# Nanobody mutations at the YrbL interface

The target is the PhoP regulatory network protein YrbL from Pasteurella skyensis.

Target sequence: MIYLNNDLFIAQGSRRKCYQHPEDPNICIKIELEDKIRCENRRESRYINKWSDLDLIPISPPIRWIETNLGRGLAFQLIRDYSGEISKGIISYYNQSTINHQVLNNDLNIFKEKILKMPIPVRDLALSNVVYQRLTPNTGRFIIIDGIGKPTFITIKSHTRKKLLESFNNHFPDFT

Starting nanobody, numbered sequentially along the chain: EVQLVESGGGLVQAGGSLRLSCVASGILTNNNVLAWYRQPPGNERDWVATIYRDDTHYADSVKGRFTVSRDNAKNTLYLQMNSLEPEDTATYYCWDVRRGIWGQGTLVTVSS

This is the structural model for those sequences.
Amino acid sequence: MIYLNNDLFIAQGSRRKCYQHPEDPNICIKIELEDKIRCENRRESRYINKWSDLDLIPISPPIRWIETNLGRGLAFQLIRDYSGEISKGIISYYNQSTINHQVLNNDLNIFKEKILKMPIPVRDLALSNVVYQRLTPNTGRFIIIDGIGKPTFITIKSHTRKKLLESFNNHFPDFT
Amino acid sequence: EVQLVESGGGLVQAGGSLRLSCVASGILTNNNVLAWYRQPPGNERDWVATIYRDDTHYADSVKGRFTVSRDNAKNTLYLQMNSLEPEDTATYYCWDVRRGIWGQGTLVTVSS
């Protein structure tokens, strides 16, 4: 049983709280909120051990179930920058001038292409579900940390691909 | 599947030098982003150095004293630590940033 306390708390979304693992800095634990439908962890648990190469599938992978003092949680890879800091959401980079915007736009285009090619269905992407993992001071990659694992596996067709790309472009503006 | 094993830690006098190694069980290529971290006793893990291809980056506290390098043929990451200070006392970890994999650590103690 893993003990979670307030010092390990990272963030709360609409359905889950996210905590750092107390002993493994590569792991975060998602605990479903008691007043919500408890199905997100079950849905995503179907993808345990399905990928590990984030250059191919840019999604933080589920790892295993973990028993905690706050209930049963689902462990995910915690995405950290080269500096050891937890990677920041894409939103924080739209106003920063310290990272070359051409580099960020190139990485965003690479990310779009990965999403369109990967075998894992992704629907209704949101900026709040994407972080930028800095691999060096001048390079990085965008990683999805939430909003996957829908029960329906939809093969990407040209129609679905076009709609996904349109949704992506509407919600993920270029860096200026 | 991929494991990282650090070695080369020990006790050293202030002003001394030490070389740490981190051996990966999988194949290392120039696409790997590899880093050293350290955890001083009772403190959080701090970033030390990162190497990606030919690019190296260092925390301000170690610049000019520490050198990170890699030998892909030996699947090994190195940290050369010179002019060691008591504040460098920590458990040192290697980290494969892209795979999110940490080693078990090697203890370095710098005595005054």

Every structure and binding effect described here is computed, and none has been measured.

## CDR3 and its neighbouring loops

What does V33L+G100I do to the starting nanobody, which serves as the template? Binder V33, in CDR1, rests against target L135, and binder G100, in CDR3, makes a backbone hydrogen bond with target N26.

Prediction: The mutant ranks lower than the template and has no reliable docked structure. Both mutations add bulk, so crowding is possible, but their effects cannot be separated here.

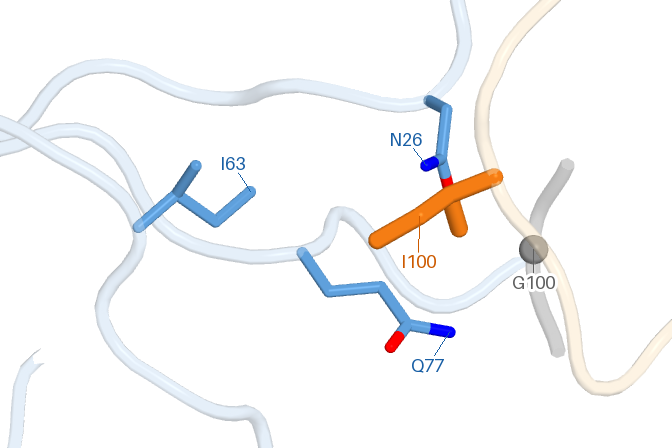
G100I is overlaid on the template's pose near target N26, I63 and Q77, with the old side chain gray, the new one orange and target residues blue. Only one of the repeated predictions is pictured each time, with dashes for its possible hydrogen bonds; a bond that most other predictions lack is treated as absent in the text.

How does H57W+V97E+R98Y+G100L fare? Binder H57, in CDR2, lies against target P137. In CDR3, the backbones of V97 and G100 hydrogen-bond to target Q133 and N26. Binder R98 forms a salt bridge with target D55, touches target L135, and makes a backbone hydrogen bond with target R141, whose like charge is close by.

Prediction: The combination is predicted to impair binding, and its placement is uncertain. Losing the salt bridge or putting a charge at 97 might contribute.

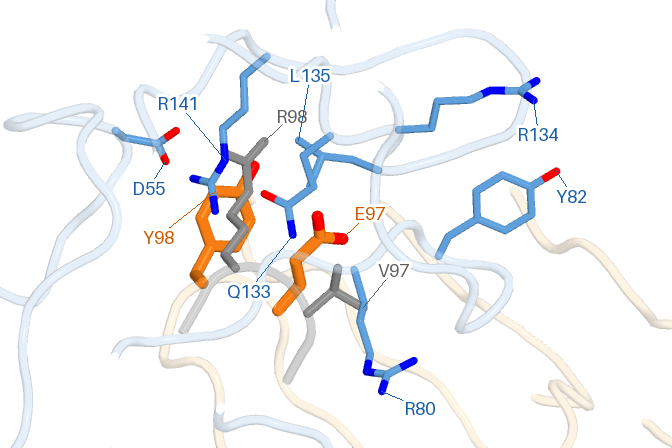
R98Y and V97E are overlaid on the template's pose near target D55, Q133, L135 and R141.

What follows from V97N+G100Y? Both original binder residues engage through their backbones, V97 with target Q133 and G100 with target N26.

Prediction: This mutant ranks lower, with no dependable pose. Polar asparagine may suit 97 poorly, although the tyrosine's part is unknown.

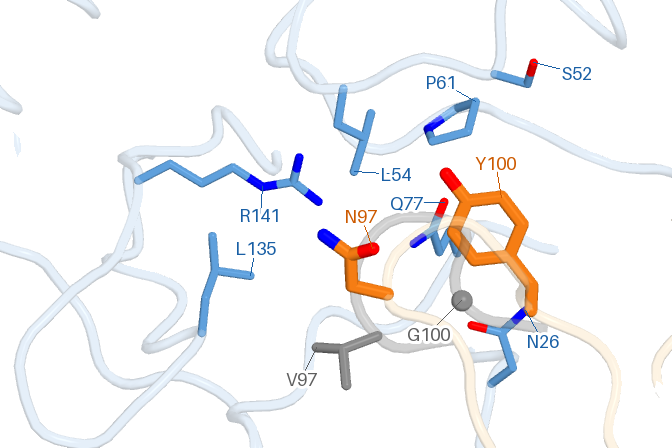
G100Y and V97N are overlaid on the template's pose near target N26, Q77, L135 and R141.

What is the effect of R99H alone? Binder R99, in CDR3, only grazes target Q77.

Prediction: The mutation is predicted to diminish binding, and the complex cannot be modelled with confidence. So faint an original contact does not explain the loss.

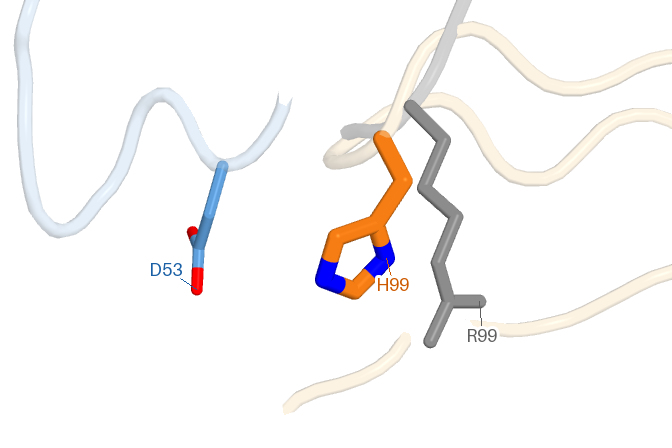
R99H is shown near target D53.

## CDR2 and CDR3 around target Y82 and T136

What happens with T50E+Y52T in CDR2? Binder T50 sits against target Y82, and binder Y52 against target T136.

Prediction: The pair ranks lower and yields no trustworthy pose. A charged glutamate may fit badly beside the target's aromatic ring, or threonine may be too short at 52.

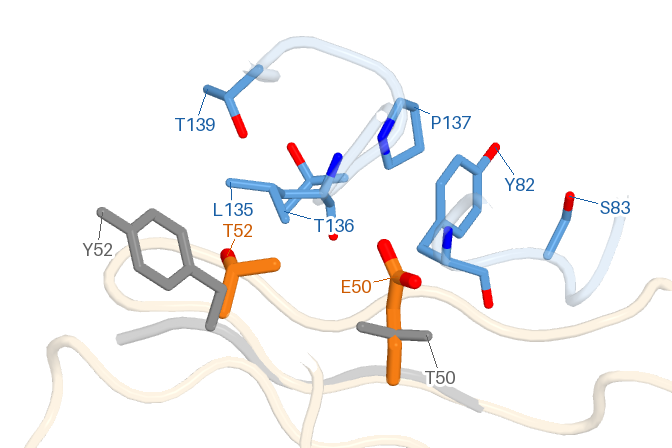
T50E and Y52T are overlaid on the template's pose near target Y82, L135 and T136.

How does N30R+V97I+R98Q+G100Y compare? Binder N30, in CDR1, has no lasting target contact. Binder V97, R98 and G100 make backbone hydrogen bonds with target Q133, R141 and N26, and R98 also pairs with target D55.

Prediction: The mutant is predicted to improve binding and becomes the template. Binder I97 nestles against target Y82 and L135. Binder Q98 gives up the salt bridge but keeps its contacts with target L135 and R141, without the like charge. Binder Y100 covers target L54, Q77 and I79 and hydrogen-bonds to target R141. R30 stays clear of the target, and binder W102 leaves target P25.

Added nonpolar contact and less repulsion probably help, but no mutation can take sole credit. G100Y also appeared in a lower-ranking mutant, so the accompanying residues matter.

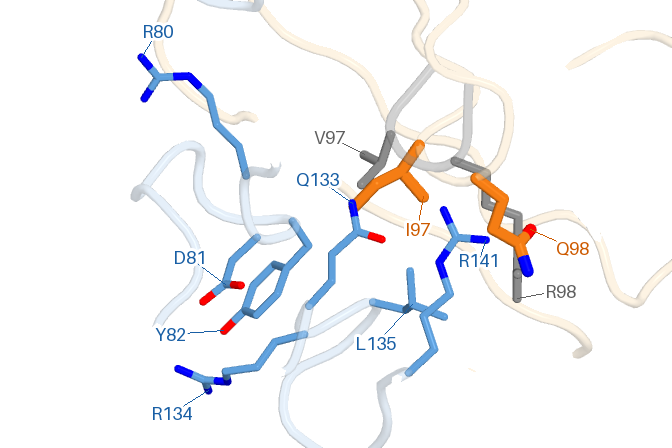
R98Q and V97I are shown with target Y82, Q133, L135 and R141.

What does T50D+H57N+I97F+Y100F do? Binder T50 now just brushes target Y82 and L135, while H57 meets target T136 and P137. Binder I97 leans on target Y82 and L135, and Y100 lies over target L54, Q77 and I79, hydrogen-bonded to target R141.

Prediction: It ranks far lower, with no settled pose. Phenylalanine lacks the hydroxyl of Y100 and may be too wide at 97, though the CDR2 mutations could matter as much.

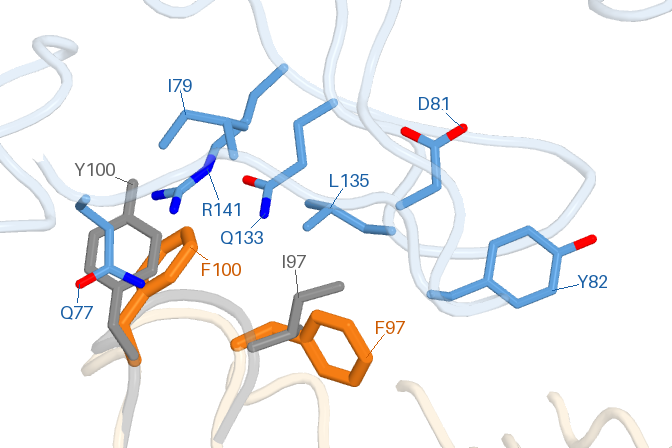
Y100F and I97F are overlaid on the template's pose near target Y82, I79, L135 and R141.

What comes of Y52H alone? The binder's tyrosine presses against target T136.

Prediction: Histidine is predicted to boost binding greatly, and this mutant is the new template. Binder H52 touches target T136 and T139 only lightly. Elsewhere, binder I97 gains contact with target Q133 and Y100 with target P61, while framework Y37 no longer rests on target G84. The smaller polar ring may let the nanobody settle better, although its own contacts hardly explain so large a gain.

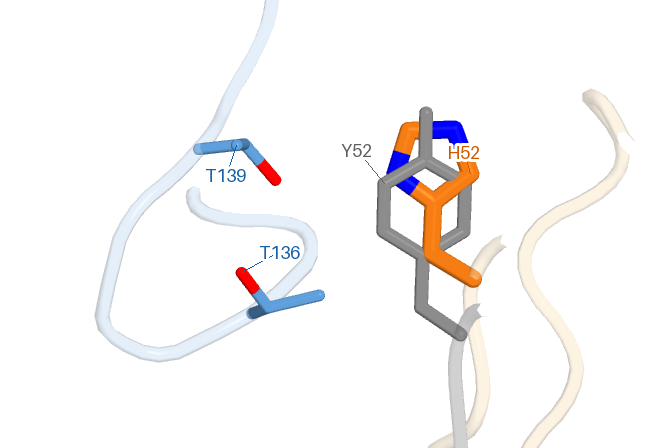
Y52H is shown with target T136 and T139.

## Around target L135

What does V33L do by itself? Binder V33 is in contact with target L135.

Prediction: The mutant ranks far lower, and no reliable pose emerges. Leucine is as nonpolar as valine but longer, which suggests that space beside target L135 is limited.

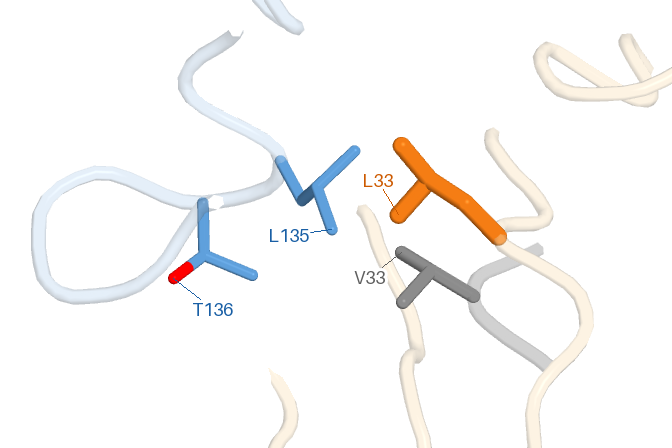
V33L is shown with target L135 and T136.

How does V33I+D55E+I97T+R99E fare? Binder V33 touches target L135, and binder I97 touches target Y82, Q133 and L135. The binder's own D55, in CDR2, skims target N138, and binder R99 skims target L54.

Prediction: These mutations are predicted to impair binding severely, leaving the placement uncertain. Extra bulk at 33, less nonpolar surface at 97 and charge reversal at 99 are all possible causes.

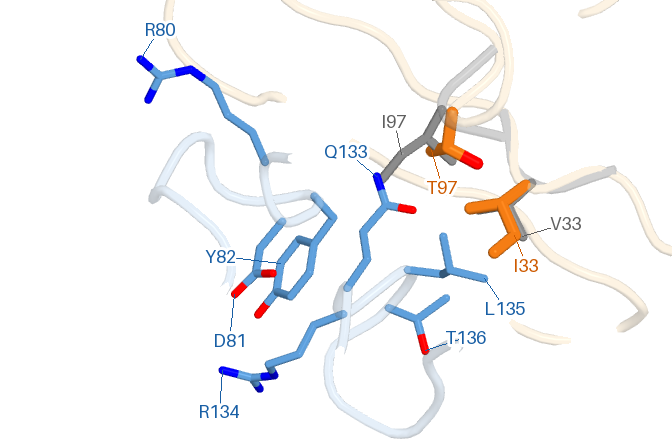
I97T and V33I are overlaid on the template's pose near target Y82, Q133, L135 and T136.

What about H52Y+I97V+R99K+Y100G? Binder H52 lightly meets target T136 and T139, and R99 grazes target L54. Binder I97 contacts target Y82, Q133 and L135, while Y100 spans target P61, Q77 and I79 and hydrogen-bonds to target R141.

Prediction: The mutant ranks far lower and cannot be placed with confidence. It restores the starting residues at 52, 97 and 100, probably undoing the earlier gains.

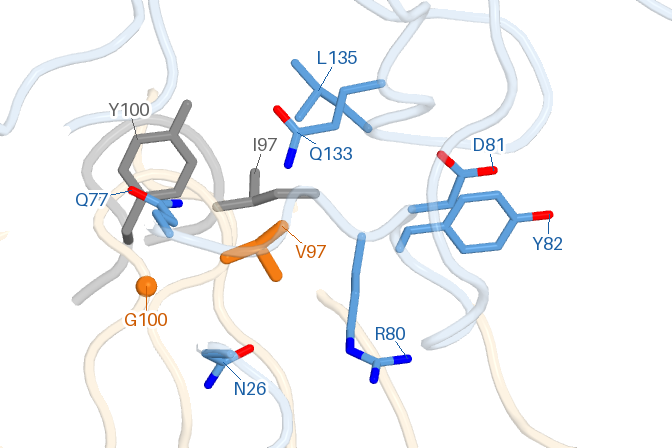
I97V and Y100G are shown with target Q77, Y82, Q133 and L135.

What is the effect of I97H alone? The binder's isoleucine fits against target Y82, Q133 and L135.

Prediction: Histidine is predicted to diminish binding sharply. Binder H97 makes only a backbone hydrogen bond with target Q133, and the nanobody shifts. Framework Y37 loses its hydrogen bonds to the backbone of target Y82 and G84, and binder H57 leaves target T136. New contacts, from binder Y37 and R45 to target P25 and from binder W47 to the target Y82 backbone, apparently do not compensate. A polar ring seems a poor substitute for an aliphatic chain here.

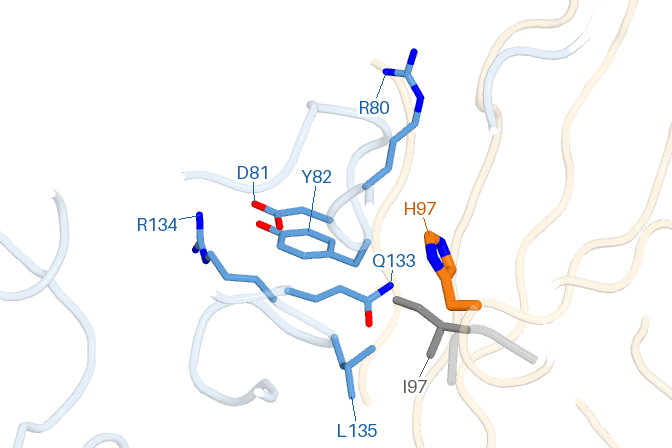
I97H is shown with target Y82, Q133 and L135.

What follows from V33L+I97N+R99K+Y100F? Binder V33 and I97 both meet target L135, with I97 also on target Y82 and Q133. Binder R99 brushes target L54, and Y100 contacts target P61, Q77, I79 and R141.

Prediction: This mutant ranks lower. The pose moves, leaving binder L33, N97 and K99 with only glancing contacts. Binder F100 lies on target S52, L54, P61 and Q77, with no hydrogen bond to target R141. Binder Y37 again loses its bonds to the target backbone, suggesting that mutations in the loops can unseat the framework.

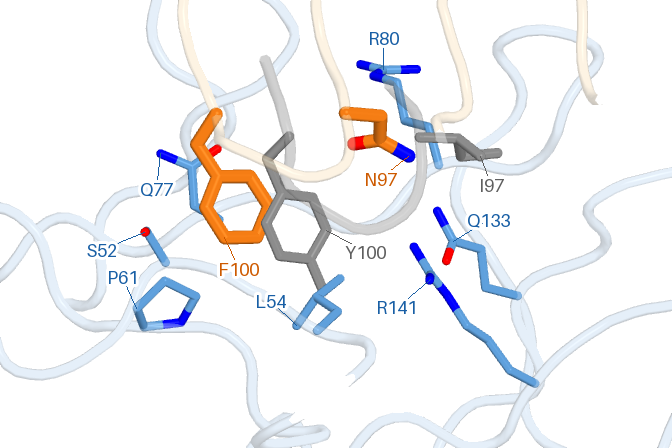
Y100F and I97N are shown with target L54, P61, Q77, Q133 and R141.

How does V33I+R99F compare? Binder V33 rests on target L135, and binder R99 just reaches target L54.

Prediction: The pair is predicted to impair binding strongly, with no dependable pose. This fits a size limit at 33, although the phenylalanine could also be responsible.

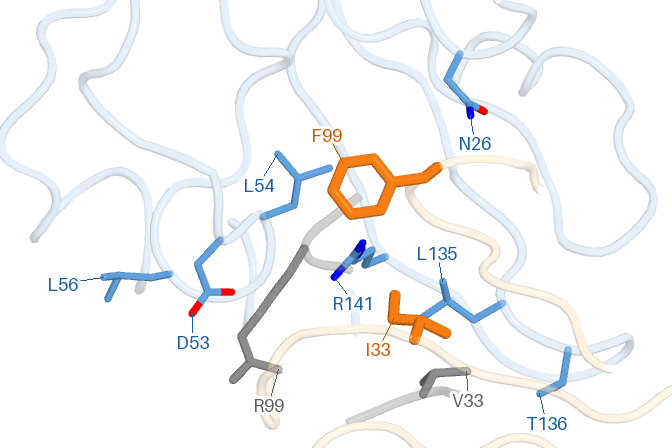
V33I and R99F are shown with target L54, L56 and L135.

What happens with V33A+R53E? Binder V33 touches target L135, whereas binder R53, in CDR2, makes no lasting contact.

Prediction: The mutant ranks higher and takes over as the template. Binder A33 still meets target L135, and E53 stays away from the target. Binder T50 now sits against target Y82 and T136 and hydrogen-bonds to the backbone of target L135, while binder I97 loses its packing against target Q133. Alanine may allow CDR2 a closer approach, but the charge reversal at 53 could also contribute.

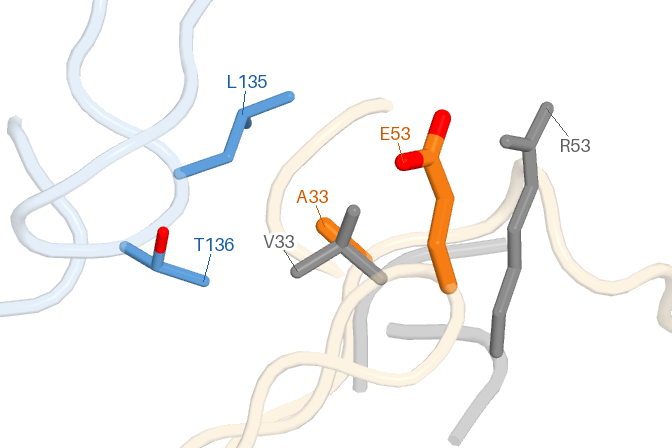
V33A and R53E are shown with target L135 and T136.

## The tip of CDR3

What does R99K do alone? Binder R99 makes only faint contact with target L54.

Prediction: The rank is essentially unchanged, so the template keeps arginine. Binder K99 forms a salt bridge with target D55. Such a pair may add little if exposed to water, though keeping the positive charge could explain why lysine is tolerated.

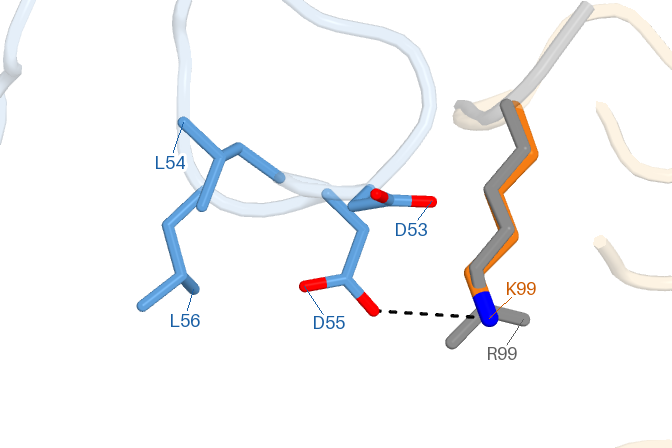
R99K is shown with target D53, L54, D55 and L56.

What comes of I97T+Y100W? Binder I97 lies against target Y82 and L135, with a backbone hydrogen bond to target Q133. Binder Y100 covers target P61, Q77 and I79 and hydrogen-bonds to target R141 and the backbone of target I59.

Prediction: The mutations are predicted to diminish binding, and the template stands. Binder T97 keeps only the backbone bond. Binder W100 covers the same patch as tyrosine but loses its hydrogen bonds. Either loss may outweigh a new contact between binder H52 and target T136.

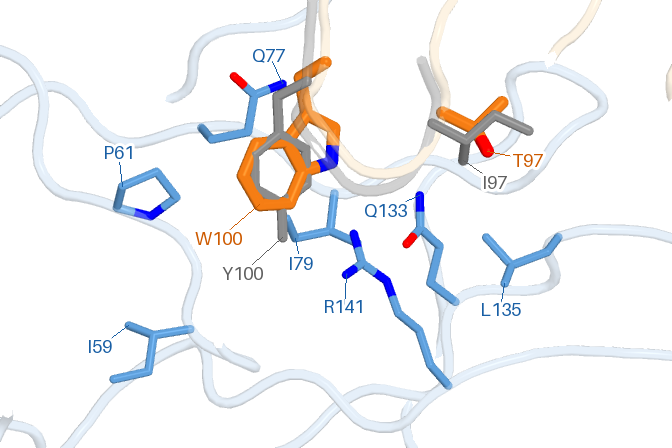
Y100W and I97T are shown with target I59, P61, Q133, L135 and R141.

## The whole interface

The best design carries N30R+V33A+Y52H+R53E+V97I+R98Q+G100Y. It ranks far higher than the starting nanobody, and its interface is modelled with confidence.

Final sequence: EVQLVESGGGLVQAGGSLRLSCVASGILTRNNALAWYRQPPGNERDWVATIHEDDTHYADSVKGRFTVSRDNAKNTLYLQMNSLEPEDTATYYCWDIQRYIWGQGTLVTVSS

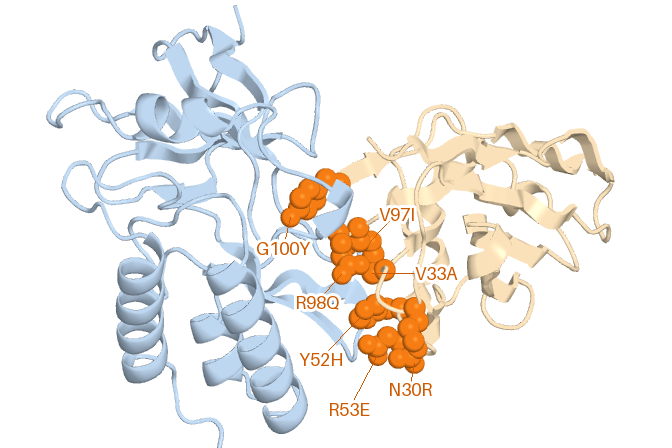
The final complex is shown with the target pale blue, the binder pale orange and the side chains that differ from the start as orange spheres.

The predictions favor close nonpolar contact with target Y82 and L135, supplied by isoleucine at binder 97 and a small residue, alanine, at 33. Binder Y37, W47 and W95, never mutated here, hold the target stretch from R80 to G84.

In CDR3, they favor tyrosine at 100, which both covers target P61, Q77 and I79 and hydrogen-bonds to target I59 and R141. Neutral glutamine at 98 appears to suit the positive target R141, although it was never tested alone. Position 99 accepts arginine or lysine.

In CDR2, they favor compact polar residues along target L135 to T139. Histidine at 52 has the clearest support and hydrogen-bonds to target T139 in the final model, alongside bonds from binder T50, D55 and H57. Binder R30 and E53 have no demonstrated role.

The predictions argue against leucine at 33 and histidine at 97 or 99. With evidence only from combined mutations, they also discourage isoleucine at 33, acidic residues at 50, other polar or bulky residues at 97, and replacing Y100.